# Nanobody variants against a Sulfuricurvum plasmid stabilization protein

Target, plasmid stabilization protein from Sulfuricurvum: MPHNIVYLEHAYTDLEIILDHIAEDSPSRAVEYLEFLKNGISKLSDFPHLGVMCKRKHIRRECRVLIIENYLVFYKIDEIVPTVIIGRVLHRSINYKTKKLF

Starting nanobody (VHH), numbered sequentially along its chain: EVQLVESGGGVVQPGGSLRLSCAASGFTIGDYMMYWYRQAAGIERELIASILTSGIIRYVDSVKGRFTISRDNSENTMYLQMNSLRAEDTGLYYCAALRVDLTSGWEVAMYWGQGTLVTVSS

The predicted pose of the binder on its target:
């Protein structure tokens, strides 16, 4: 059964900031890149365990990280109500270990 | 139907001011990331300023301190106050709206106005 994908408020704001920076250079590229991110994240609906466990990234939290190019998608899985909860979408250069992820 | 209509352009002397308006219909501007772009003759459009759905505002360096973006949700209108205008500010000014709709299957749409001309000349 496919999982629903739900975005928390921080993840939505993260995506807007990413798009805003890309749109500075090229508005058409910003739209294209968001579609690219969407396609990568949408795979979690059928393959919720695709991301690596946060422990593998030395993050002491119960979560997973999907890597899409230079972006890290932090998410959790609810298997009972099959849902993927997207907490953050951050560039790999950001010090995410000090940030609230959910 | 989504529509953006710019107004307020005109001819102004260097050092002058103009206020541009971007009136939106068919959607609520507070739900969209809103942008001002400009295009001088013979070059590609360049971003000038943005206001995100959260209210976060950003300017490019060339206009920072001179231009102010704002929005009035009750009038469904975005504004660009342009002060200390220079000859280099001459161009066609566009507003644009970009929505990331995460609840409806994640749709992305970017809409453009037709532009309003700003000429800064002696």
């Amino acid at each position: 059964m496919p999982h629903n994908i739900v975005y928390l408020e921080h993840a939505y704001t993260d995506l807007e900031i990413i798009l805003d920076h890309i749109a500075e250079d090229s508005p058409s590229r910003a739209v294209e890149y968001l579609e690219f991110l969407k396609n990568g994240i949408s795979k979690l609906s059928d393959f919720p365990h695709l991301g690596v466990m946060c422990k593998r990234k030395h993050i002491r939290r119960e979560c997973r990280v999907l890597i899409i190019e230079n972006y890290l998608v932090f998410y959790k899985i609810d298997e009972i109500v099959p849902t993927v909860i997207i907490g953050r979408v951050l560039h790999r250069s950001i010090n995410y270990k000090t940030k609230k992820l959910f | 139907e989504v529509q953006l209509v710019e107004s307020g352009g005109g001819v102004v002397q260097p050092g002058g001011s103009l206020r541009l308006s971007c009136a939106a219909s068919g959607f609520t501007i507070g739900d969209y990331m809103m942008y001002w772009y400009r295009q001088a003759a013979g070059i590609e459009r360049e971003l000038i300023a943005s206001i995100l759905t959260s209210g976060i505002i950003r300017y490019v360096d060339s206009v920072k301190g001179r231009f102010t973006i704002s929005r009035d949700n009750s009038e469904n209108t975005m504004y660009l106050q342009m002060n200390s205008l220079r000859a280099e500010d001459t161009g066609l000014y566009y507003c644009a709206a970009l929505r990331v709709d995460l609840t409806s299957g994640w749709e992305v749409a970017m809409y453009w106005g037709q532009g309003t001309l700003v000429t800064v000349s002696s």

All structures and outcomes described here were computed, and none was measured experimentally.

## 1. Arg58Lys

Carrying Arg58Lys, the binder was predicted to bind better than the starting design, the first reference. In CDR2, Arg58 formed salt bridges with target Asp20 and Glu24, and lysine did the same. Its smaller charged group may have fitted this acidic pair better, although the contacts did not explain the gain. The variant became the reference.

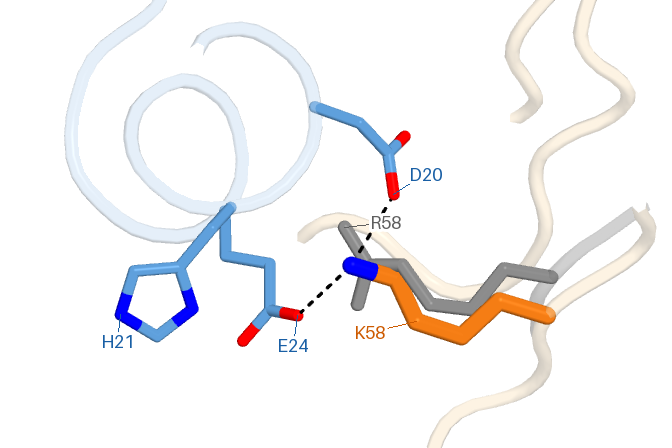
Arg58Lys, with the old side chain in gray, the new one in orange, and target Asp20, His21 and Glu24 in blue. Throughout, dashed lines are the polar contacts of just the one model drawn; the description keeps to bonds found in a majority of the models.

## 2. Leu52Arg

Leu52Arg weakened predicted binding relative to the reference. This CDR2 leucine lay against target Glu16, Ile17 and Asp20. Arginine kept the Ile17 contact and formed a salt bridge with Asp20, but both it and binder Thr53 stopped packing against Glu16. The new charge pair apparently did not repay the lost packing, and Leu52 stayed.

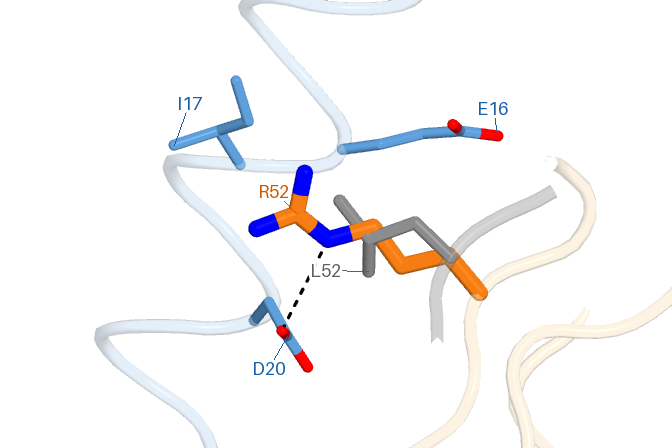
Leu52Arg beside target Glu16, Ile17 and Asp20.

## 3. Tyr35Asp + Leu52Trp + Lys58Asp

Between Tyr35Asp + Leu52Trp + Lys58Asp and the reference, the predicted advantage went to the reference by a large margin. The variant could not be placed reliably on the target. All three original residues, in CDR1 and CDR2, had been near target Asp20, with Lys58 also pairing with Glu24. The aspartates may have been repelled and the tryptophan crowded, but the effects could not be separated. None was kept.

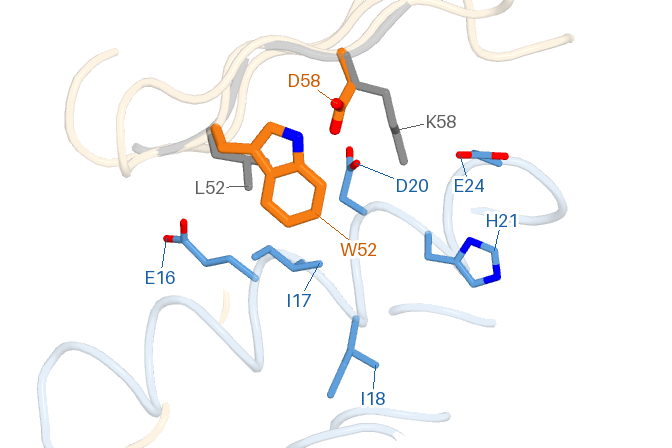
Leu52Trp + Lys58Asp laid onto the reference pose, near target Glu16, Ile17, Asp20 and Glu24.

## 4. Val108Pro

The Val108Pro variant was predicted to bind better than the reference. In CDR3, valine had contacted target Val31 and Leu34, whereas proline rested on Leu34 and Glu35. Binder Val100 shifted from target Leu34 to Leu15 and Glu16, and binder Thr53 gained a backbone hydrogen bond to Glu16, while binder Leu102 left target Tyr12 and Leu15. Proline restricts the backbone and may have favored a better-fitting loop shape. This became the reference.

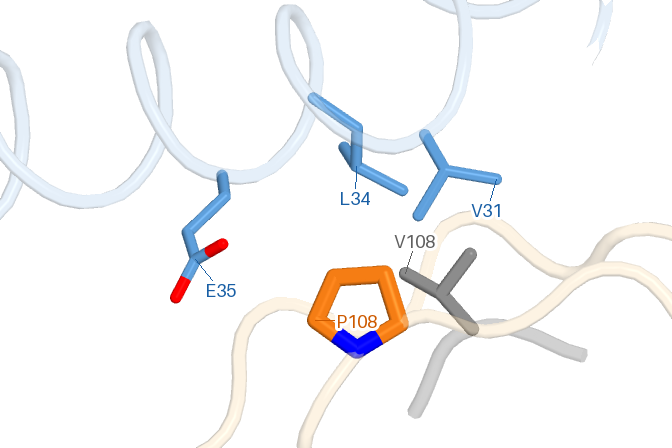
Val108Pro with target Val31, Leu34 and Glu35.

## 5. Leu98Phe

With Leu98Phe, the binder was essentially unchanged in predicted binding. The CDR3 leucine only grazed target Val31 and Leu34, while phenylalanine packed against both and reached Leu19 and Ala30. Binder Leu102 regained target Tyr12, but binder Met33 lost target Leu19. The ring seemed to fit this hydrophobic patch without a net benefit, and Leu98 was retained.

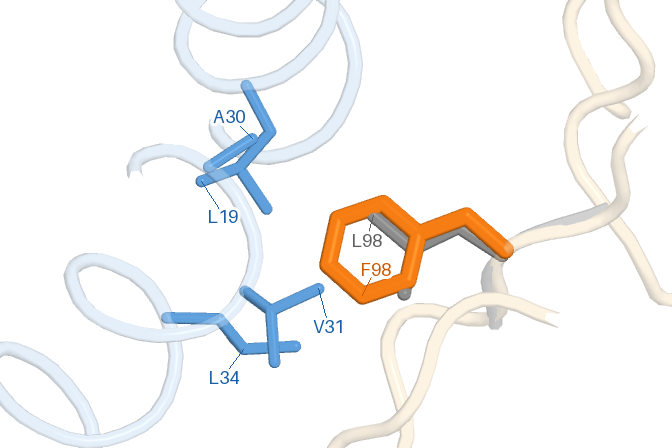
Leu98Phe among target Leu19, Ala30, Val31 and Leu34.

## 6. Arg99Lys

Arg99Lys left computed binding about level with the reference. Either CDR3 residue made only marginal contact with target Leu34, so exchanging one positive side chain for another probably changed little at the interface. Arg99 stayed.

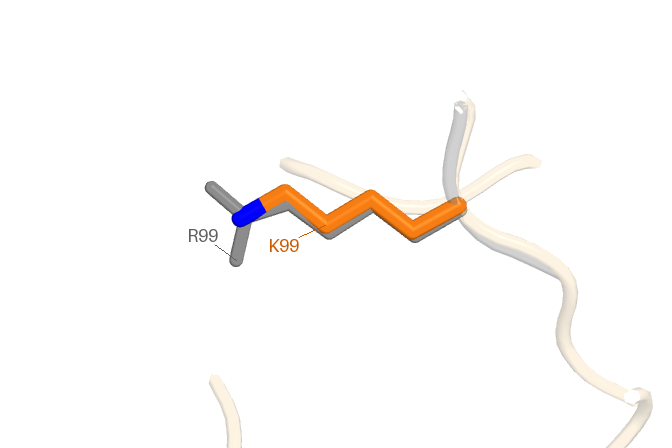
Arg99Lys, with no target residue close enough to be drawn.

## 7. Ser54Asn + Arg99Ser + Leu102Val

Against Ser54Asn + Arg99Ser + Leu102Val, the reference held the advantage in predicted binding. Positions 54 in CDR2 and 99 in CDR3 remained peripheral, and Val102 touched target Tyr7 and Lys38 as leucine had. Elsewhere, binder Leu52 lost target Ile17, and binder Thr103 lost its backbone hydrogen bond to target Lys38. These indirect losses may have mattered, but no single mutation could be blamed. The set was dropped.

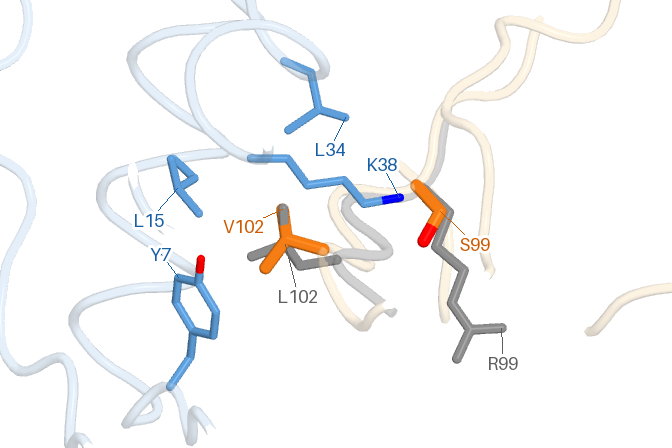
Arg99Ser + Leu102Val with target Tyr7, Leu15, Leu34 and Lys38.

## 8. Gly105Asp

The Gly105Asp variant was expected to bind much as the reference did. This CDR3 position only brushed target Lys38, and aspartate formed no salt bridge with it. A backbone hydrogen bond to Lys38 passed from binder Thr103 to Ser104, and binder Leu102 picked up target Leu15 and Leu34, without evident benefit. The reference stood.

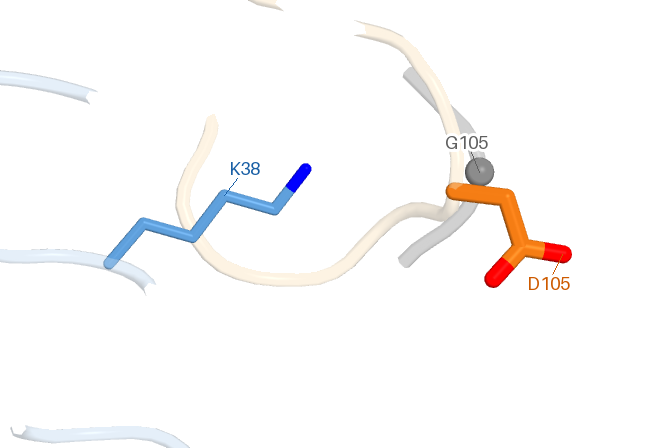
Gly105Asp near target Lys38.

## 9. Gly105Asp + Trp106Arg + Glu107Pro

Carrying Gly105Asp + Trp106Arg + Glu107Pro, the binder improved on the reference in predicted binding. In CDR3, Glu107 had sat close to target Glu35, and proline removed that like-charge pairing. Asp105 remained peripheral, and position 106 kept its backbone hydrogen bond to target Lys38. Binder Asp101 and Ser104 gained such bonds as Thr103 lost its own, and binder Leu102 reached target Leu15.

Relief of repulsion and a stiffer loop were plausible causes. Gly105Asp alone had been neutral, but neither of the other mutations was tested alone. All three entered the reference.

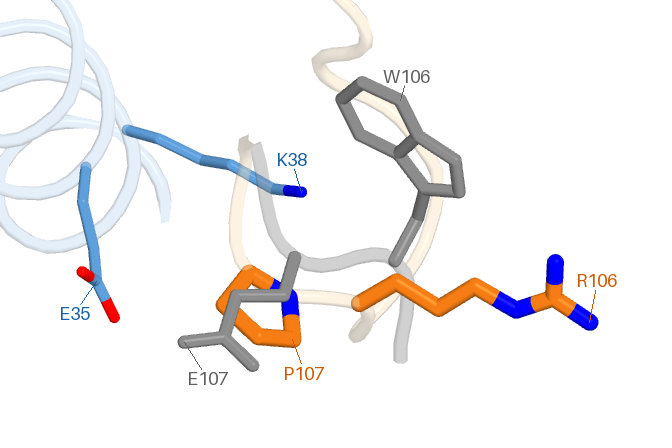
Trp106Arg + Glu107Pro with target Glu35 and Lys38.

## 10. Ser54Ala + Pro107Leu + Met110Gln

Ser54Ala + Pro107Leu + Met110Gln greatly weakened modelled binding relative to the new reference. In CDR3, Met110 had covered target Pro27 and Val31, which the polar glutamine hardly engaged. Leu107 had no stable contact, and Ala54 stayed marginal. Binder Ser104 and Arg106 lost their backbone bonds to target Lys38, and binder Pro108 lost a contact it had by then with target Val31.

Gains elsewhere, including a hydrogen bond from binder Tyr35 to target Asp20, did not compensate. Poorer hydrophobic packing and a looser loop may both have contributed, and the set was discarded.

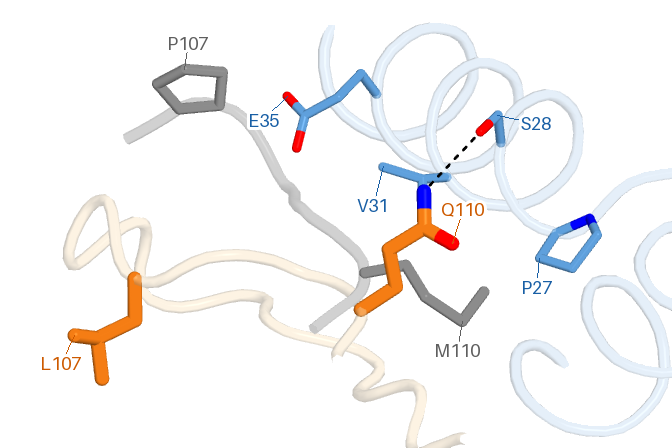
Pro107Leu + Met110Gln with target Pro27, Ser28, Val31 and Glu35.

## 11. Asp101Tyr

Between Asp101Tyr and the reference, predicted binding favored the reference. Asp101 in CDR3 made a backbone hydrogen bond to target Lys38, whereas tyrosine held no persistent contact. Aspartate may have supported the local loop shape or complemented the lysine's charge, and it was kept.

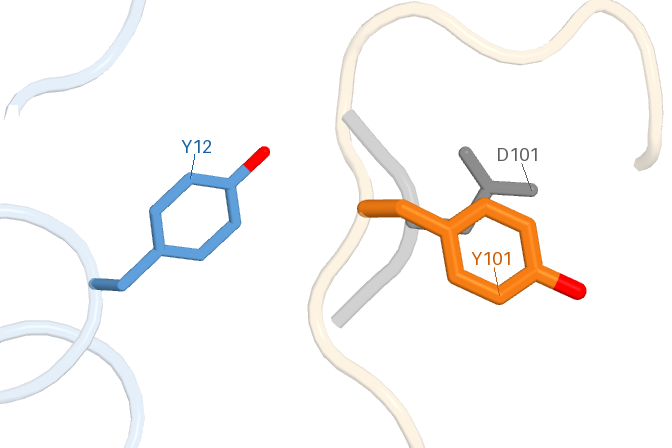
Asp101Tyr near target Tyr12.

## 12. Val100Tyr

The Val100Tyr variant was predicted to bind far worse than the reference. This CDR3 valine nestled against target Tyr12, Leu15 and Glu16. Tyrosine exchanged Leu15 for Leu34 and added a hydrogen bond to Glu16, while binder Met33 gained target Asp20. The contacts alone did not explain so large a drop, though the ring may have been too bulky. Val100 stayed.

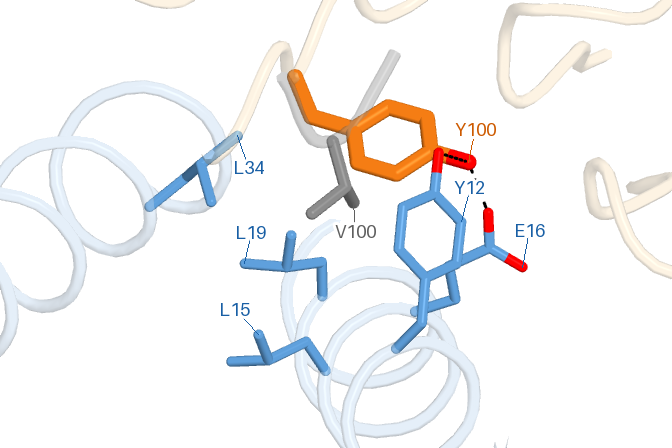
Val100Tyr among target Tyr12, Leu15, Glu16, Leu19 and Leu34.

## 13. Met110Tyr

With Met110Tyr, the binder's predicted binding was impaired. Tyrosine still lay against target Pro27 and Val31, but binder Arg106 lost its backbone hydrogen bond to target Lys38. Flexible, nonpolar methionine may have suited this patch better than a polar-tipped side chain, consistent with the earlier variant containing glutamine. The reference kept Met110.

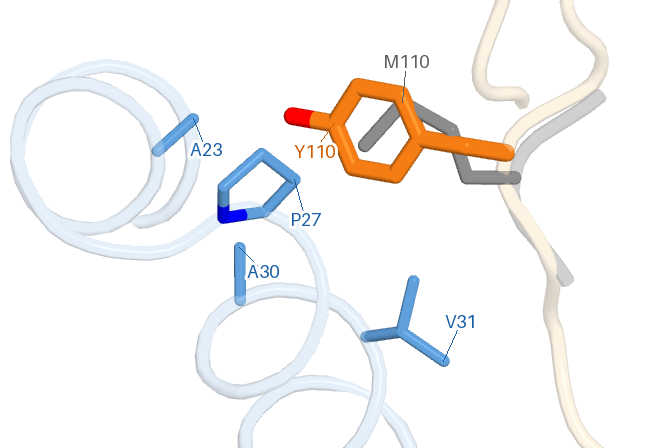
Met110Tyr beside target Ala23, Pro27, Ala30 and Val31.

## 14. Ile56Leu

Ile56Leu left predicted binding about the same as that of the reference. Both isomers packed against target Ile17 from CDR2, suggesting that either aliphatic shape would serve. Binder Met110 lost target Val31 at no apparent cost. Ile56 was retained.

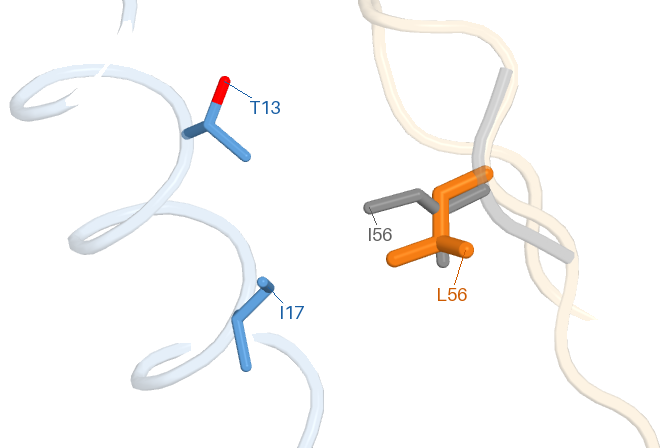
Ile56Leu with target Thr13 and Ile17.

## 15. Leu98Phe + Thr103Ile + Asp105Pro

Leu98Phe + Thr103Ile + Asp105Pro roughly tied with the reference in computed binding. Within CDR3, Phe98 again reached target Leu19, Ala30, Val31 and Leu34, while Ile103 came into glancing contact with target Lys38 and Pro105 fell out of it. Binder Met33 and Met110 lost target Leu19 and Val31, respectively, so the ring may have merely replaced existing packing. None was carried forward.

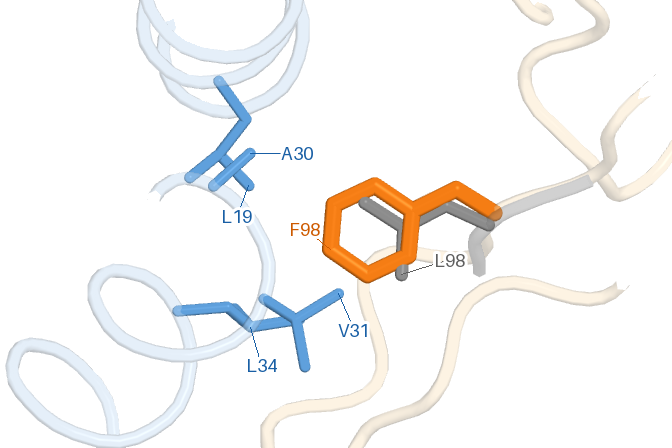
Leu98Phe with target Leu19, Ala30, Val31 and Leu34.

## 16. Leu52Phe + Thr53Phe + Leu98Arg

The Leu52Phe + Thr53Phe + Leu98Arg variant was expected to bind far worse than the reference, and no reliable bound arrangement emerged. Binder Leu52 had packed along target Glu16, Ile17 and Asp20, with Thr53 hydrogen-bonded to Glu16. Adjacent rings may have overcrowded CDR2, and Arg98 would have brought charge near target Val31 and Leu34. The cause remained unresolved, and the reference stood.

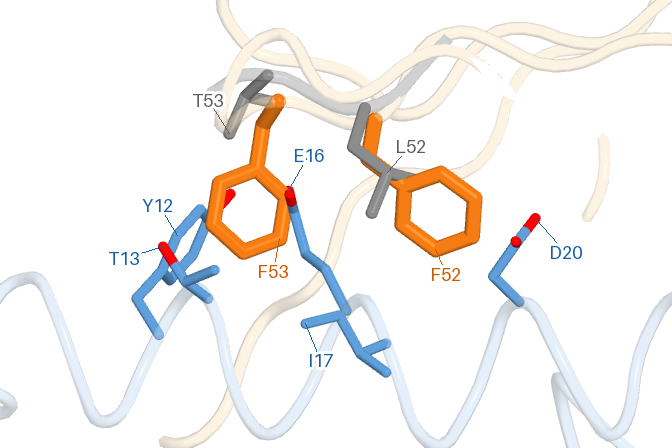
Leu52Phe + Thr53Phe laid onto the reference pose, near target Tyr12, Thr13, Glu16, Ile17 and Asp20.

## 17. Arg106Ser

Carrying Arg106Ser, the binder was about unchanged in predicted binding. Serine preserved the backbone hydrogen bond to target Lys38, which tryptophan and arginine had also made. This suggested that the gain in trial 9 did not depend on the arginine side chain. Arg106 remained in the reference.

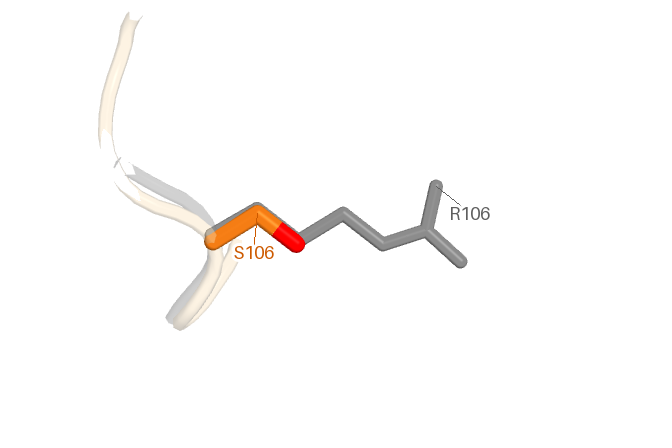
Arg106Ser, with no target residue near enough to be shown.

## 18. Thr53Val

Thr53Val left modelled binding level with the reference. The similarly shaped valine lost the side-chain hydrogen bond to target Glu16 but kept the backbone bond and the packing. The hydroxyl therefore appeared dispensable at this CDR2 position, though Thr53 stayed.

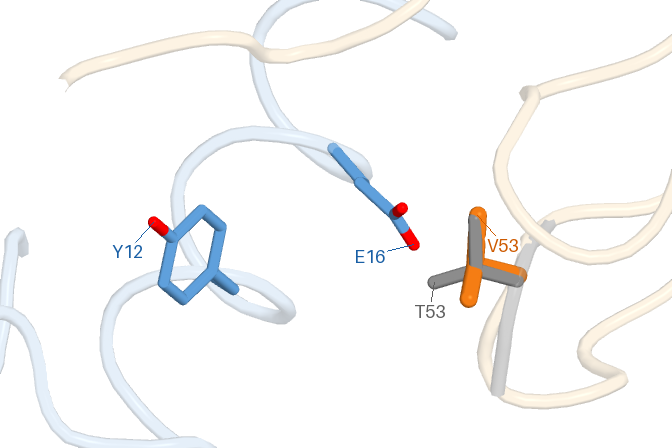
Thr53Val beside target Tyr12 and Glu16.

## 19. Val100Trp

Against Val100Trp, the reference held a large advantage in predicted binding. Tryptophan kept valine's contacts with target Tyr12, Leu15 and Glu16 and added Leu19 and Leu34. Binder Met33 gained target Asp20, but binder Leu52 and Met110 lost target Ile17 and Val31, respectively. As with tyrosine, a large ring may have disturbed the surrounding fit. Val100 was kept.

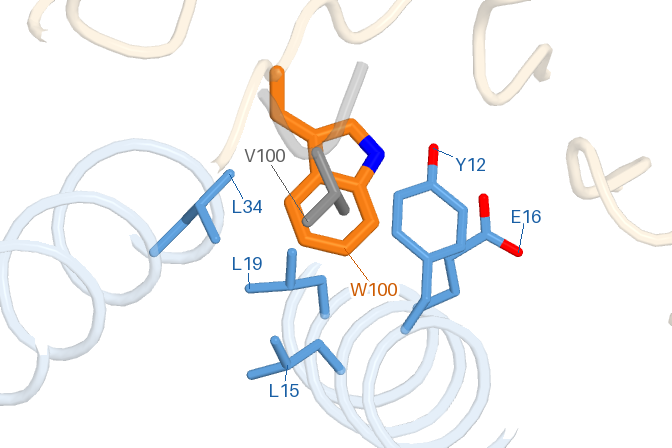
Val100Trp among target Tyr12, Leu15, Glu16, Leu19 and Leu34.

## The best design and what the target favored

The best design was the variant from trial 9: EVQLVESGGGVVQPGGSLRLSCAASGFTIGDYMMYWYRQAAGIERELIASILTSGIIKYVDSVKGRFTISRDNSENTMYLQMNSLRAEDTGLYYCAALRVDLTSDRPPAMYWGQGTLVTVSS

It carried Arg58Lys + Gly105Asp + Trp106Arg + Glu107Pro + Val108Pro and was predicted to bind far better than the start. Confidence in its modelled interface was moderate.

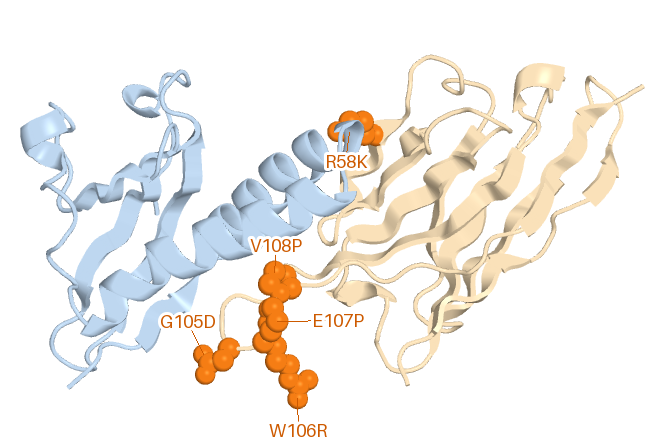
The final complex, with the target in pale blue, the binder in pale orange and the side chains that differ from the start as orange spheres.

On the acidic side of this largely helical site, the predictions favored lysine at binder position 58, facing target Asp20 and Glu24, and leucine at 52, against target Glu16, Ile17 and Asp20. A small branched residue served at binder position 53, and an aliphatic one at 56. Binder Met33, Ser50 and the framework residues Tyr37, Leu47 and Trp112 also made contacts but were never varied.

In CDR3, the predictions favored compact valine at 100, proline at 108, and methionine at 110 over target Pro27 and Val31. Binder Leu102 covered target Tyr7, Tyr12 and Leu15. Target Lys38 was held through backbone hydrogen bonds, with aspartate preferred to tyrosine at binder position 101 and some freedom at 105 and 106. Proline at binder position 107 was favored as part of a combination.

The predictions argued against large aromatics at binder position 100, arginine at 52 and tyrosine at 110. On the weaker evidence of combined mutations, they also disfavored bulky rings in CDR2 and acidic residues facing target Asp20, Glu24 or Glu35. Overall, they favored complementary charge and modestly sized side chains, and extra contact alone did not improve predicted binding.